Q: The target is a DUF465 domain-containing protein from Pseudomonadota: MSHTPFELSEEFPEYAPLIQKMNKGDAHFQRLTEAYHTLNRYVHRAESDIEPTSHQYLEEMKVRRSHLKDEILQMLKTGSEKPESDTPSSENPSIHSDF

The starting binder is this nanobody, numbered sequentially: QVQLVESGGGLVQPGGSLRLSCVASGFSPTIRSFSATGWFRQAPGKEREGLSRILGGRSGSTSYSDSVKGRFTISRDNAKNTVYLQMNSLKPEDTAVYYCARSLLWLGDSVKWDYWGQGTQVTVSS

The predicted pose of the binder on its target:
């Protein structure tokens, strides 16, 4: 089983239990972590030449990954100070488009 | 919290125009720059149809389905956290509930639309 580098549990080990808690209780947090994992997998595949991309585009995606990580960290810092349990109304199914 | 709200629907005669608005709240400006906002519609008994999308980043790249290209224009005002759909030359076939949706992370052709508004009714009838 292959290991994708830069997983959130490796980036924020002291927050690992809170990450699991917030993934269950905060739909926006869950979507941010899913977006981070999607982008991280994309970068890994591009770096491995499975999905070729330009160097400039790859660096752009790495910057976006860093910004997602910072957003997640900010939510973790806030959540460690005050618990949050309310869920926004976003139970909609995922719909893919071909644009 | 995090939500999308559509407005601007209503009843209009064939050949008329309407402008829909999609106001987004709860998204940081940084996350918006990675995102895409799209317009969809669903008529009774039909599947939801993608119409147009605009990227949140600096380029603001747009795309349109063939069914609306030339009649509908997507645009944005980032200062107001709003995306618009200008609909011209409306036809009875455009009658539907119109939804805006946002993809949190845009990476290319096929993406997950993570957030949806509740929809606004557009009726084109003589």
């Amino acid at each position: 089983m292959s290991h994708t580098p830069f997983e959130l549990s490796e980036e924020f080990p002291e927050y690992a239990p809170l990450i699991q808690k917030m993934n269950k209780g905060d739909a926006h947090f869950q979507r941010l972590t899913e977006a981070y994992h999607t982008l991280n997998r994309y970068v890994h595949r591009a770096e491995s030449d499975i999905e070729p991309t330009s160097h400039q585009y790859l660096e752009e995606m790495k910057v976006r990954r860093s910004h997602l990580k910072d957003e997640i960290l900010q939510m973790l810092k806030t959540g460690s100070e005050k618990p949050e349990s309310d869920t926004p109304s976003s139970e909609n199914p995922s719909i893919h488009s071909d644009f | 919290q995090v939500q999308l709200v559509e407005s601007g629907g209503g009843l209009v005669q064939p050949g008329g125009s309407l402008r829909l608005s999609c106001v987004a709240s709860g998204f940081s400006p940084t996350i918006r720059s990675f995102s895409a906002t799209g317009w969809f519609r669903q008529a009774p008994g039909k599947e939801r149809e993608g119409l147009s999308r605009i990227l949140g980043g600096r380029s603001g790249s747009t795309s349109y389905s063939d069914s609306v290209k030339g009649r509908f224009t997507i645009s944005r005002d980032n200062a107001k956290n709003t995306v618009y759909l200008q609909m011209n030359s409306l036809k009875p076939e455009d009658t539907a509930v119109y939804y805006c949706a946002r993809s949190l992370l845009w990476l290319g052709d096929s993406v997950k639309w993570d957030y949806w508004g509740q929809g606004t009714q557009v009726t084109v009838s003589s």

A: Every structure here, and every verdict on whether a swap strengthens, weakens or preserves binding, is computed rather than measured.

Q: What does L107M/Y115D, in the binder's CDR3, do?

A: Predicted affinity is far lower than for the starting design. Originally, L107 rests against target Y42, while Y115 hydrogen-bonds to target H28 and lies against target R31. The variant has no reliable modelled placement, so its contacts are unknown and neither swap can be singled out.

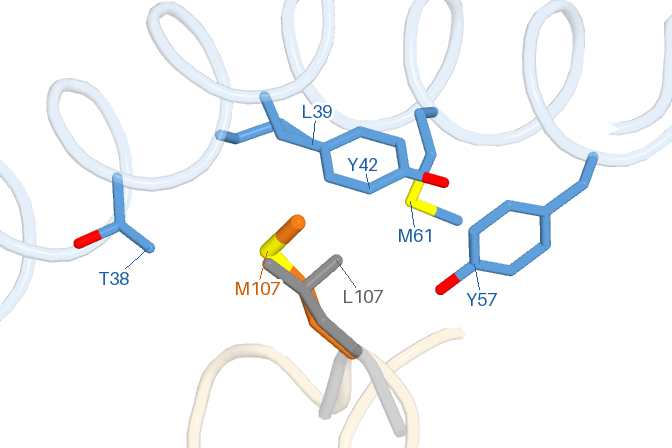
L107M is shown near target L39, Y42 and M61, with the old side chain gray, the new one orange and target residues blue. Only one of the repeated predictions is pictured each time, with dashes for its possible hydrogen bonds; the text goes by what most predictions agree on, which may be fewer bonds.

Q: How does L104M/Y115T, in the same loop, fare?

A: It is predicted to bind far more weakly. L104 normally sits against target R31 and L32, so it shares R31 with Y115. No dependable pose emerges; changing two residues that meet one patch may undermine it.

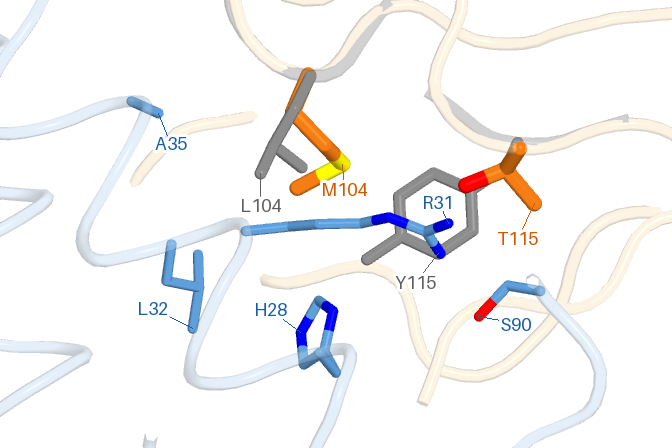
L104M/Y115T is laid onto the earlier pose beside target H28, R31 and L32.

Q: What about S28D in CDR1?

A: This swap is predicted to be strongly deleterious. The serine hydrogen-bonds to target E71, whereas the aspartate variant cannot be placed with confidence. A likely reason is that a hydrogen-bond donor gives way to a negative charge facing another negative charge.

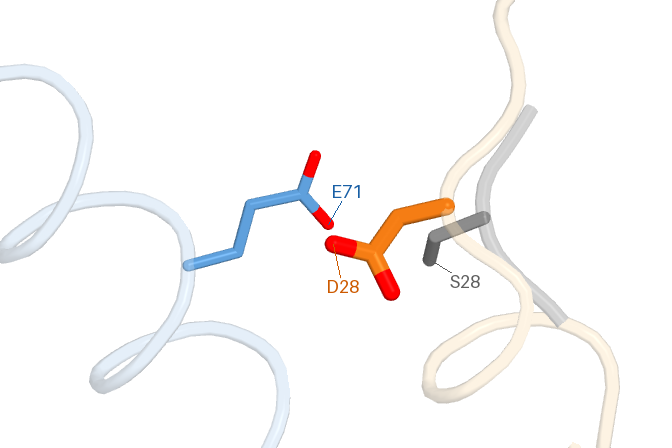
S28D is shown with target E71.

Q: And T30A/W106Q, spanning CDR1 and CDR3?

A: It outperforms the starting design in silico and becomes the running best. A30 keeps the threonine's contact with target H67. The backbone hydrogen bond between W106 and target R64 disappears, and Q106 only grazes target Y57. These contacts do not explain the gain, and both swaps carry forward without separate credit.

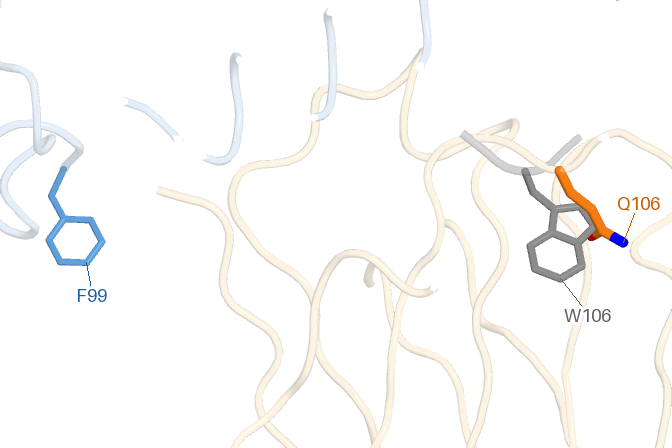
W106Q is shown with target F99.

Q: What happens with K112R/D114K in CDR3?

A: Predicted affinity falls far below that of the running best. There, K112 forms a salt bridge with target E34, and D114 has a backbone hydrogen bond with target R31. The variant's binding mode is uncertain. Placing lysine near that arginine may cause repulsion, though the swaps are not separated.

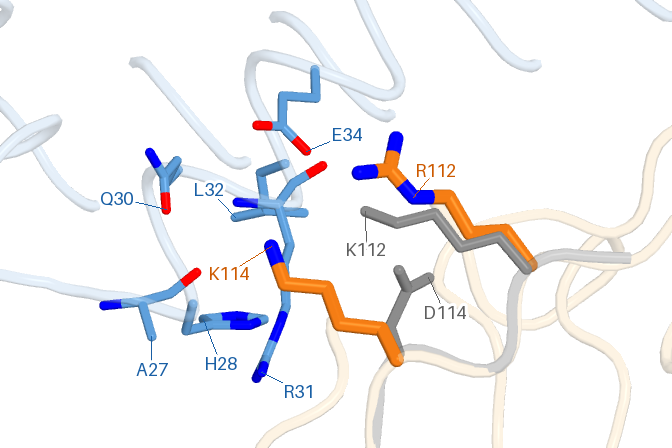
K112R/D114K is laid onto the earlier pose near target R31 and E34.

Q: How about F34Y in CDR1 with L105I in CDR3?

A: F34Y/L105I is predicted to bind more weakly. F34 lies against target R64, H67 and L68; tyrosine keeps the first two but loses L68. I105 meets target A35, T38 and L39 just as leucine does. The added hydroxyl may suit the nonpolar L68 poorly, but isoleucine's different branching could also matter.

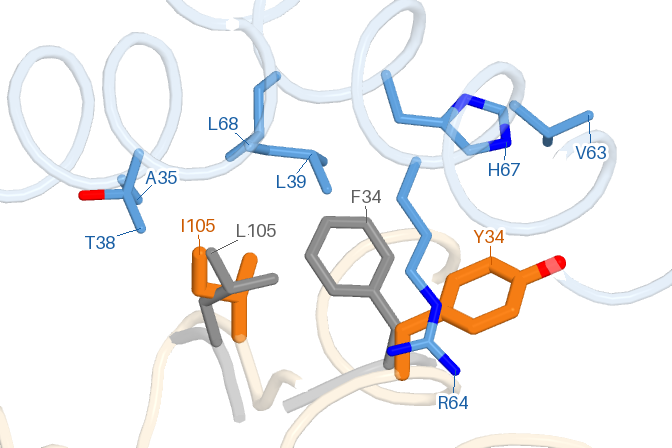
F34Y/L105I is shown with target A35, T38, L39, R64, H67 and L68.

Q: What does I31R/Y115R do?

A: It underperforms by a wide margin in silico. In the running best, I31 of CDR1 nestles against target H67, L68 and E71. No trustworthy pose remains after the swaps. Arginine may be a poor substitute for that compact nonpolar side chain, and at binder position 115 it would bring positive charge toward target R31.

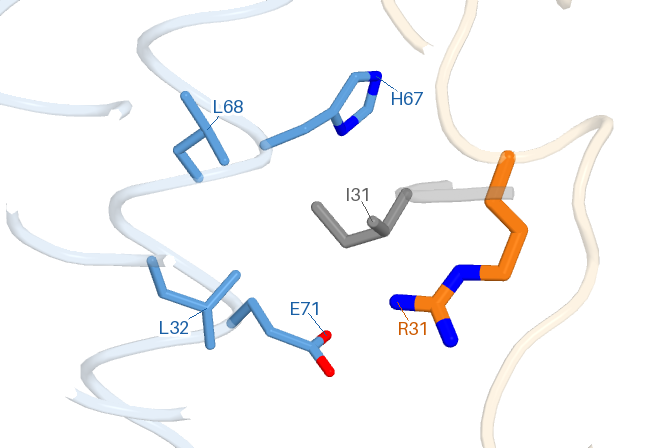
I31R is laid onto the earlier pose beside target L32, H67, L68 and E71.

Q: And L104P/Y115L?

A: Predicted affinity is much lower. L104's contacts with target R31, L32 and A35 give way to an unresolved binding mode. Proline could distort CDR3, while leucine at 115 lacks the hydroxyl for a hydrogen bond to target H28.

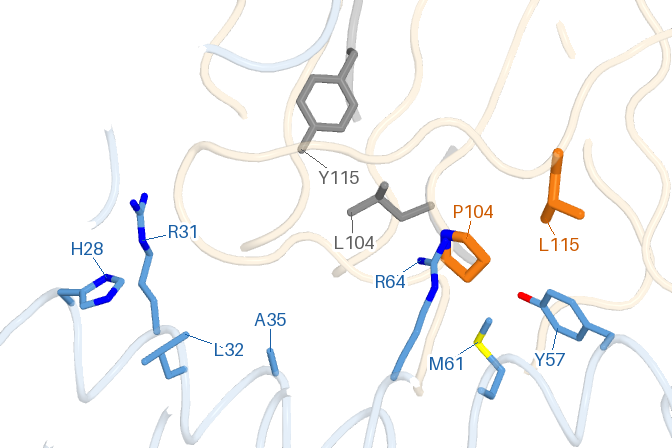
L104P/Y115L is shown with target residues including H28, R31, L32 and A35.

Q: What comes of G60D in CDR2?

A: It is predicted to be neutral and is not carried forward. Neither glycine nor aspartate makes lasting contact with the target, which probably explains the tolerance.

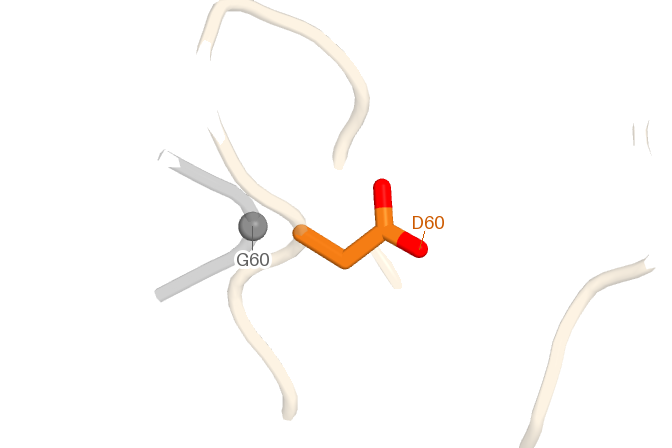
G60D is shown with no target residue close enough to draw.

Q: How does Y115V fare by itself?

A: It is predicted to bind far more weakly. Valine is too short to mimic the ring lying against target R31, its side chain cannot hydrogen-bond to target H28, and the variant finds no convincing placement. This isolates the tyrosine's importance and suggests that its loss could account for the earlier paired results at 115.

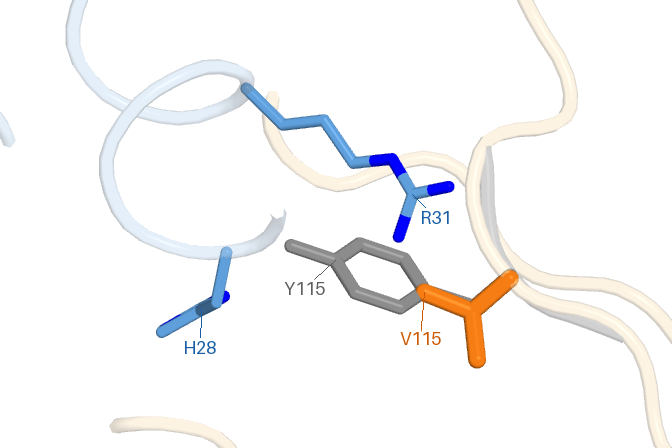
Y115V is laid onto the earlier pose next to target H28 and R31.

Q: What about I31Y/Y115E?

A: The pair is predicted to be strongly deleterious. With no reliable pose, new contacts cannot be assigned. Tyrosine may crowd the spot I31 occupies against target H67, L68 and E71, but losing Y115 could suffice. Glutamate's potential attraction to target R31 does not rescue the variant.

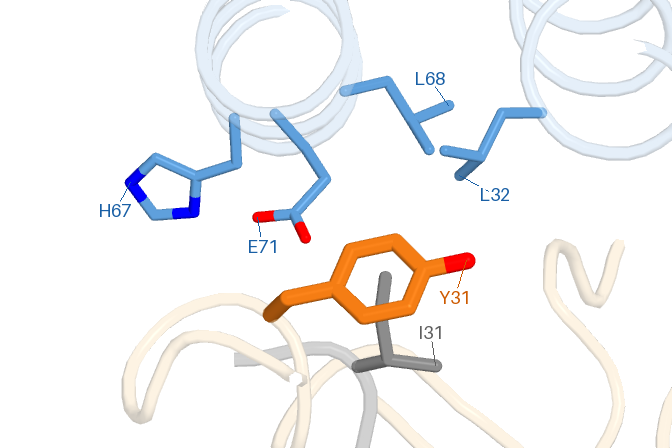
I31Y is shown with target L32, H67, L68 and E71.

Q: What is the result of L105V/K112S in CDR3?

A: Predicted affinity is higher, making this the running best. V105 keeps target A35 and T38 but no longer reaches L39. S112 gives up the salt bridge to target E34 and only brushes target S94, I95 and H96. Elsewhere, binder F27 gains contact with target H28, and binder Q106 gains a backbone hydrogen bond with target Y57 and a hydrogen bond to target R64. The smaller side chains may let the loop settle better, though neither can be credited alone.

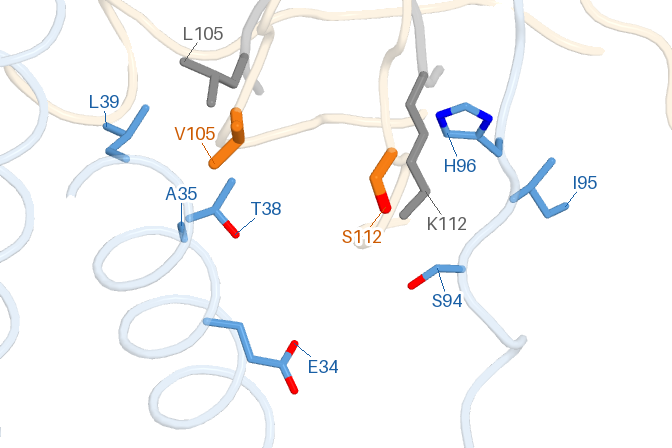
L105V/K112S is shown with target E34, A35, T38, L39 and S94 to H96.

Q: And G57R/S112F, in CDR2 and CDR3?

A: It underperforms the running best in silico. Like the glycine, R57 only skims target E60 and R64, while F112 has no persistent partner. Binder V105 loses target T38, and binder L107 loses target L39 and M61. The added bulk seems to disturb CDR3 without providing useful contacts.

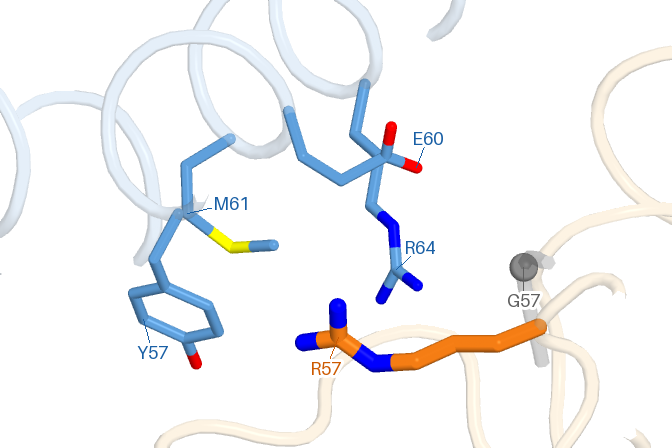
G57R is shown with target Y57, E60, M61 and R64.

Q: What does V105W do?

A: It is predicted to bind more tightly and becomes the running best. Tryptophan retains target A35 and T38 and also reaches L39, plausibly because its broad ring covers more of this largely nonpolar helix surface. The pose shifts too: binder G108 replaces Q106 in making a backbone hydrogen bond with target Y57, and binder V2 and F27 leave target H28. The gain may therefore reflect more than local fit.

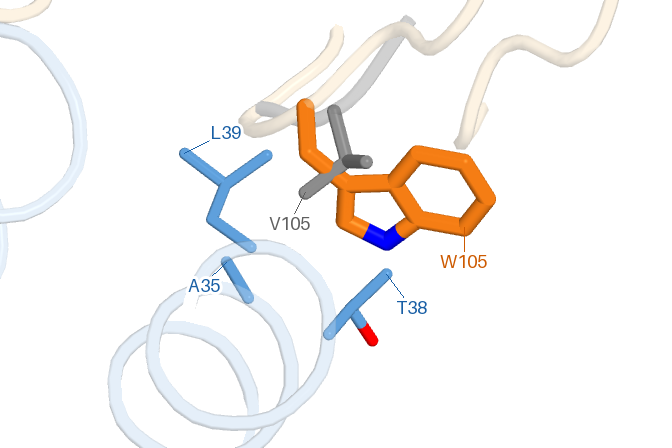
V105W is shown with target A35, T38 and L39.

Q: How does W105L/Q106W, which restores both starting residues, compare?

A: Predicted affinity is far lower. Leucine still meets target A35, T38 and L39, and W106 leans on target R64, where glutamine only lightly contacts target Y57, M61 and R64. But the binder moves, and although its framework W116 gains target I95, its L107 loses target L39 and M61. That neighboring loss may outweigh the new contacts.

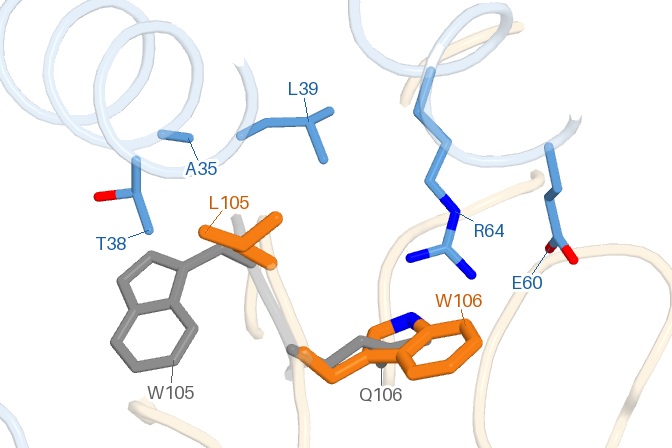
W105L/Q106W is shown near target A35, T38, L39 and R64, with the old binder laid onto the new pose.

Q: What about S28R in CDR1?

A: It is predicted to bind more weakly. Serine's hydrogen bond to target E71 becomes a salt bridge, with the arginine lying against that glutamate, and the pose changes. Despite the complementary charge, the long side chain may fit only at a cost to the wider interface. Together with S28D, this suggests a preference for a small, uncharged donor.

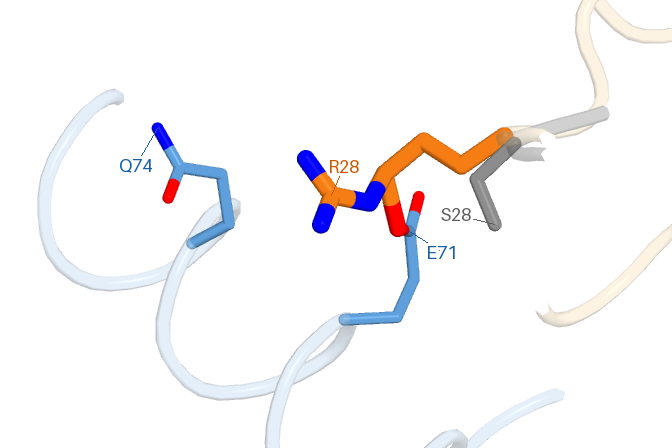
S28R is shown with target E71 and Q74.

Q: How does F34Y fare on its own?

A: It is predicted to be strongly deleterious. The ring leaves target R64, H67 and L68 for target A35 and T38 as the binder repositions. Both variants containing Y34 lose its contact with target L68, supporting the inference that this site accommodates a hydroxyl poorly.

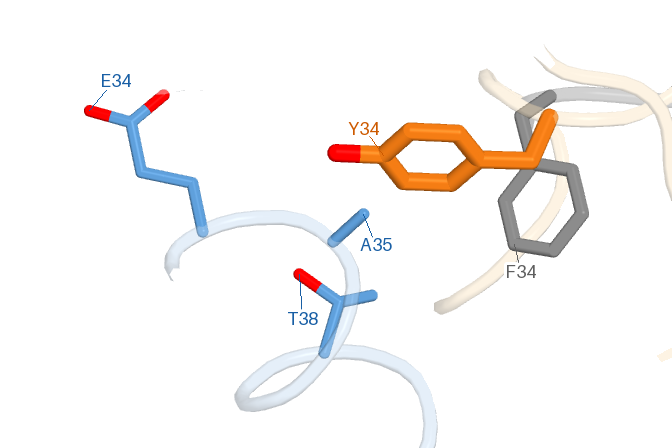
F34Y is shown near target E34, A35 and T38, with the old binder laid onto the new pose.

Q: And W105L/Q106R?

A: It greatly underperforms in silico. L105 keeps target A35, T38 and L39, while R106 merely grazes target Y57. In the altered pose, binder V2 and F27 gain target H28, and binder R53 gains target F99. However, binder G108 loses its bond with target Y57, and binder L107 again loses target L39 and M61. W105 and Q106 may together help seat that stretch of CDR3.

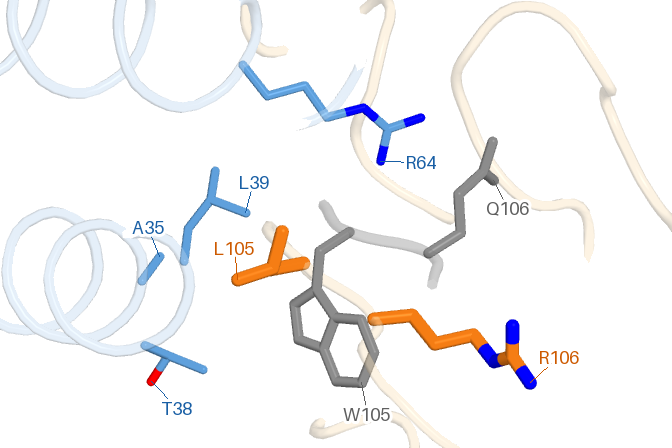
W105L/Q106R is shown with target A35, T38, L39 and R64.

Q: Which design is best overall?

A: The one produced by V105W, which carries T30A/L105W/W106Q/K112S relative to the start and has far higher predicted affinity: QVQLVESGGGLVQPGGSLRLSCVASGFSPAIRSFSATGWFRQAPGKEREGLSRILGGRSGSTSYSDSVKGRFTISRDNAKNTVYLQMNSLKPEDTAVYYCARSLWQLGDSVSWDYWGQGTQVTVSS

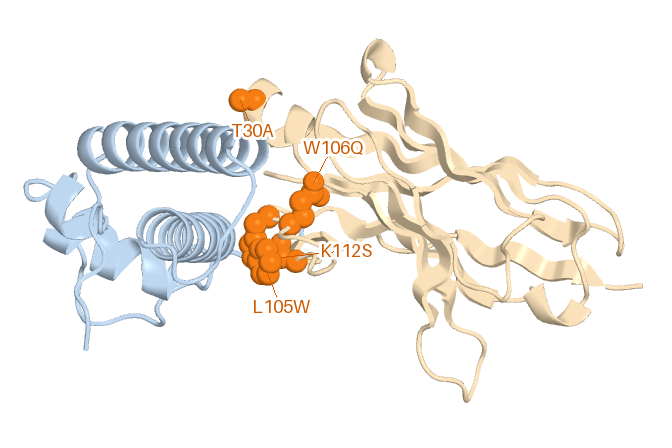
The final complex shows the target in pale blue and the binder in pale orange, with side chains that differ from the start as orange spheres.

Q: What does this target want from a binder?

A: The predictions favor nonpolar and aromatic side chains against its helices, supported by hydrogen bonds. In CDR3, that means L104 against target R31 and L32, a broad ring at 105 over target A35, T38 and L39, and L107 against target L39, Y42 and M61. Binder G108 adds a backbone hydrogen bond with target Y57, and Y115 engages target H28 and R31.

In CDR1, they favor a small donor at 28 for target E71, with I31 against target L68 and phenylalanine at 34 against target R64, H67 and L68. Alanine suffices at 30 beside target H67. Glutamine at 106 and serine at 112 belong to the favored combination, though their individual contributions are unresolved.

The predictions argue against replacing Y115, adding a hydroxyl to F34, putting charge at 28, or making swaps that pull L107 off its patch. A salt bridge alone is a poor guide: predicted affinity rises in a variant that loses the one to target E34 and falls in a variant that gains one to target E71.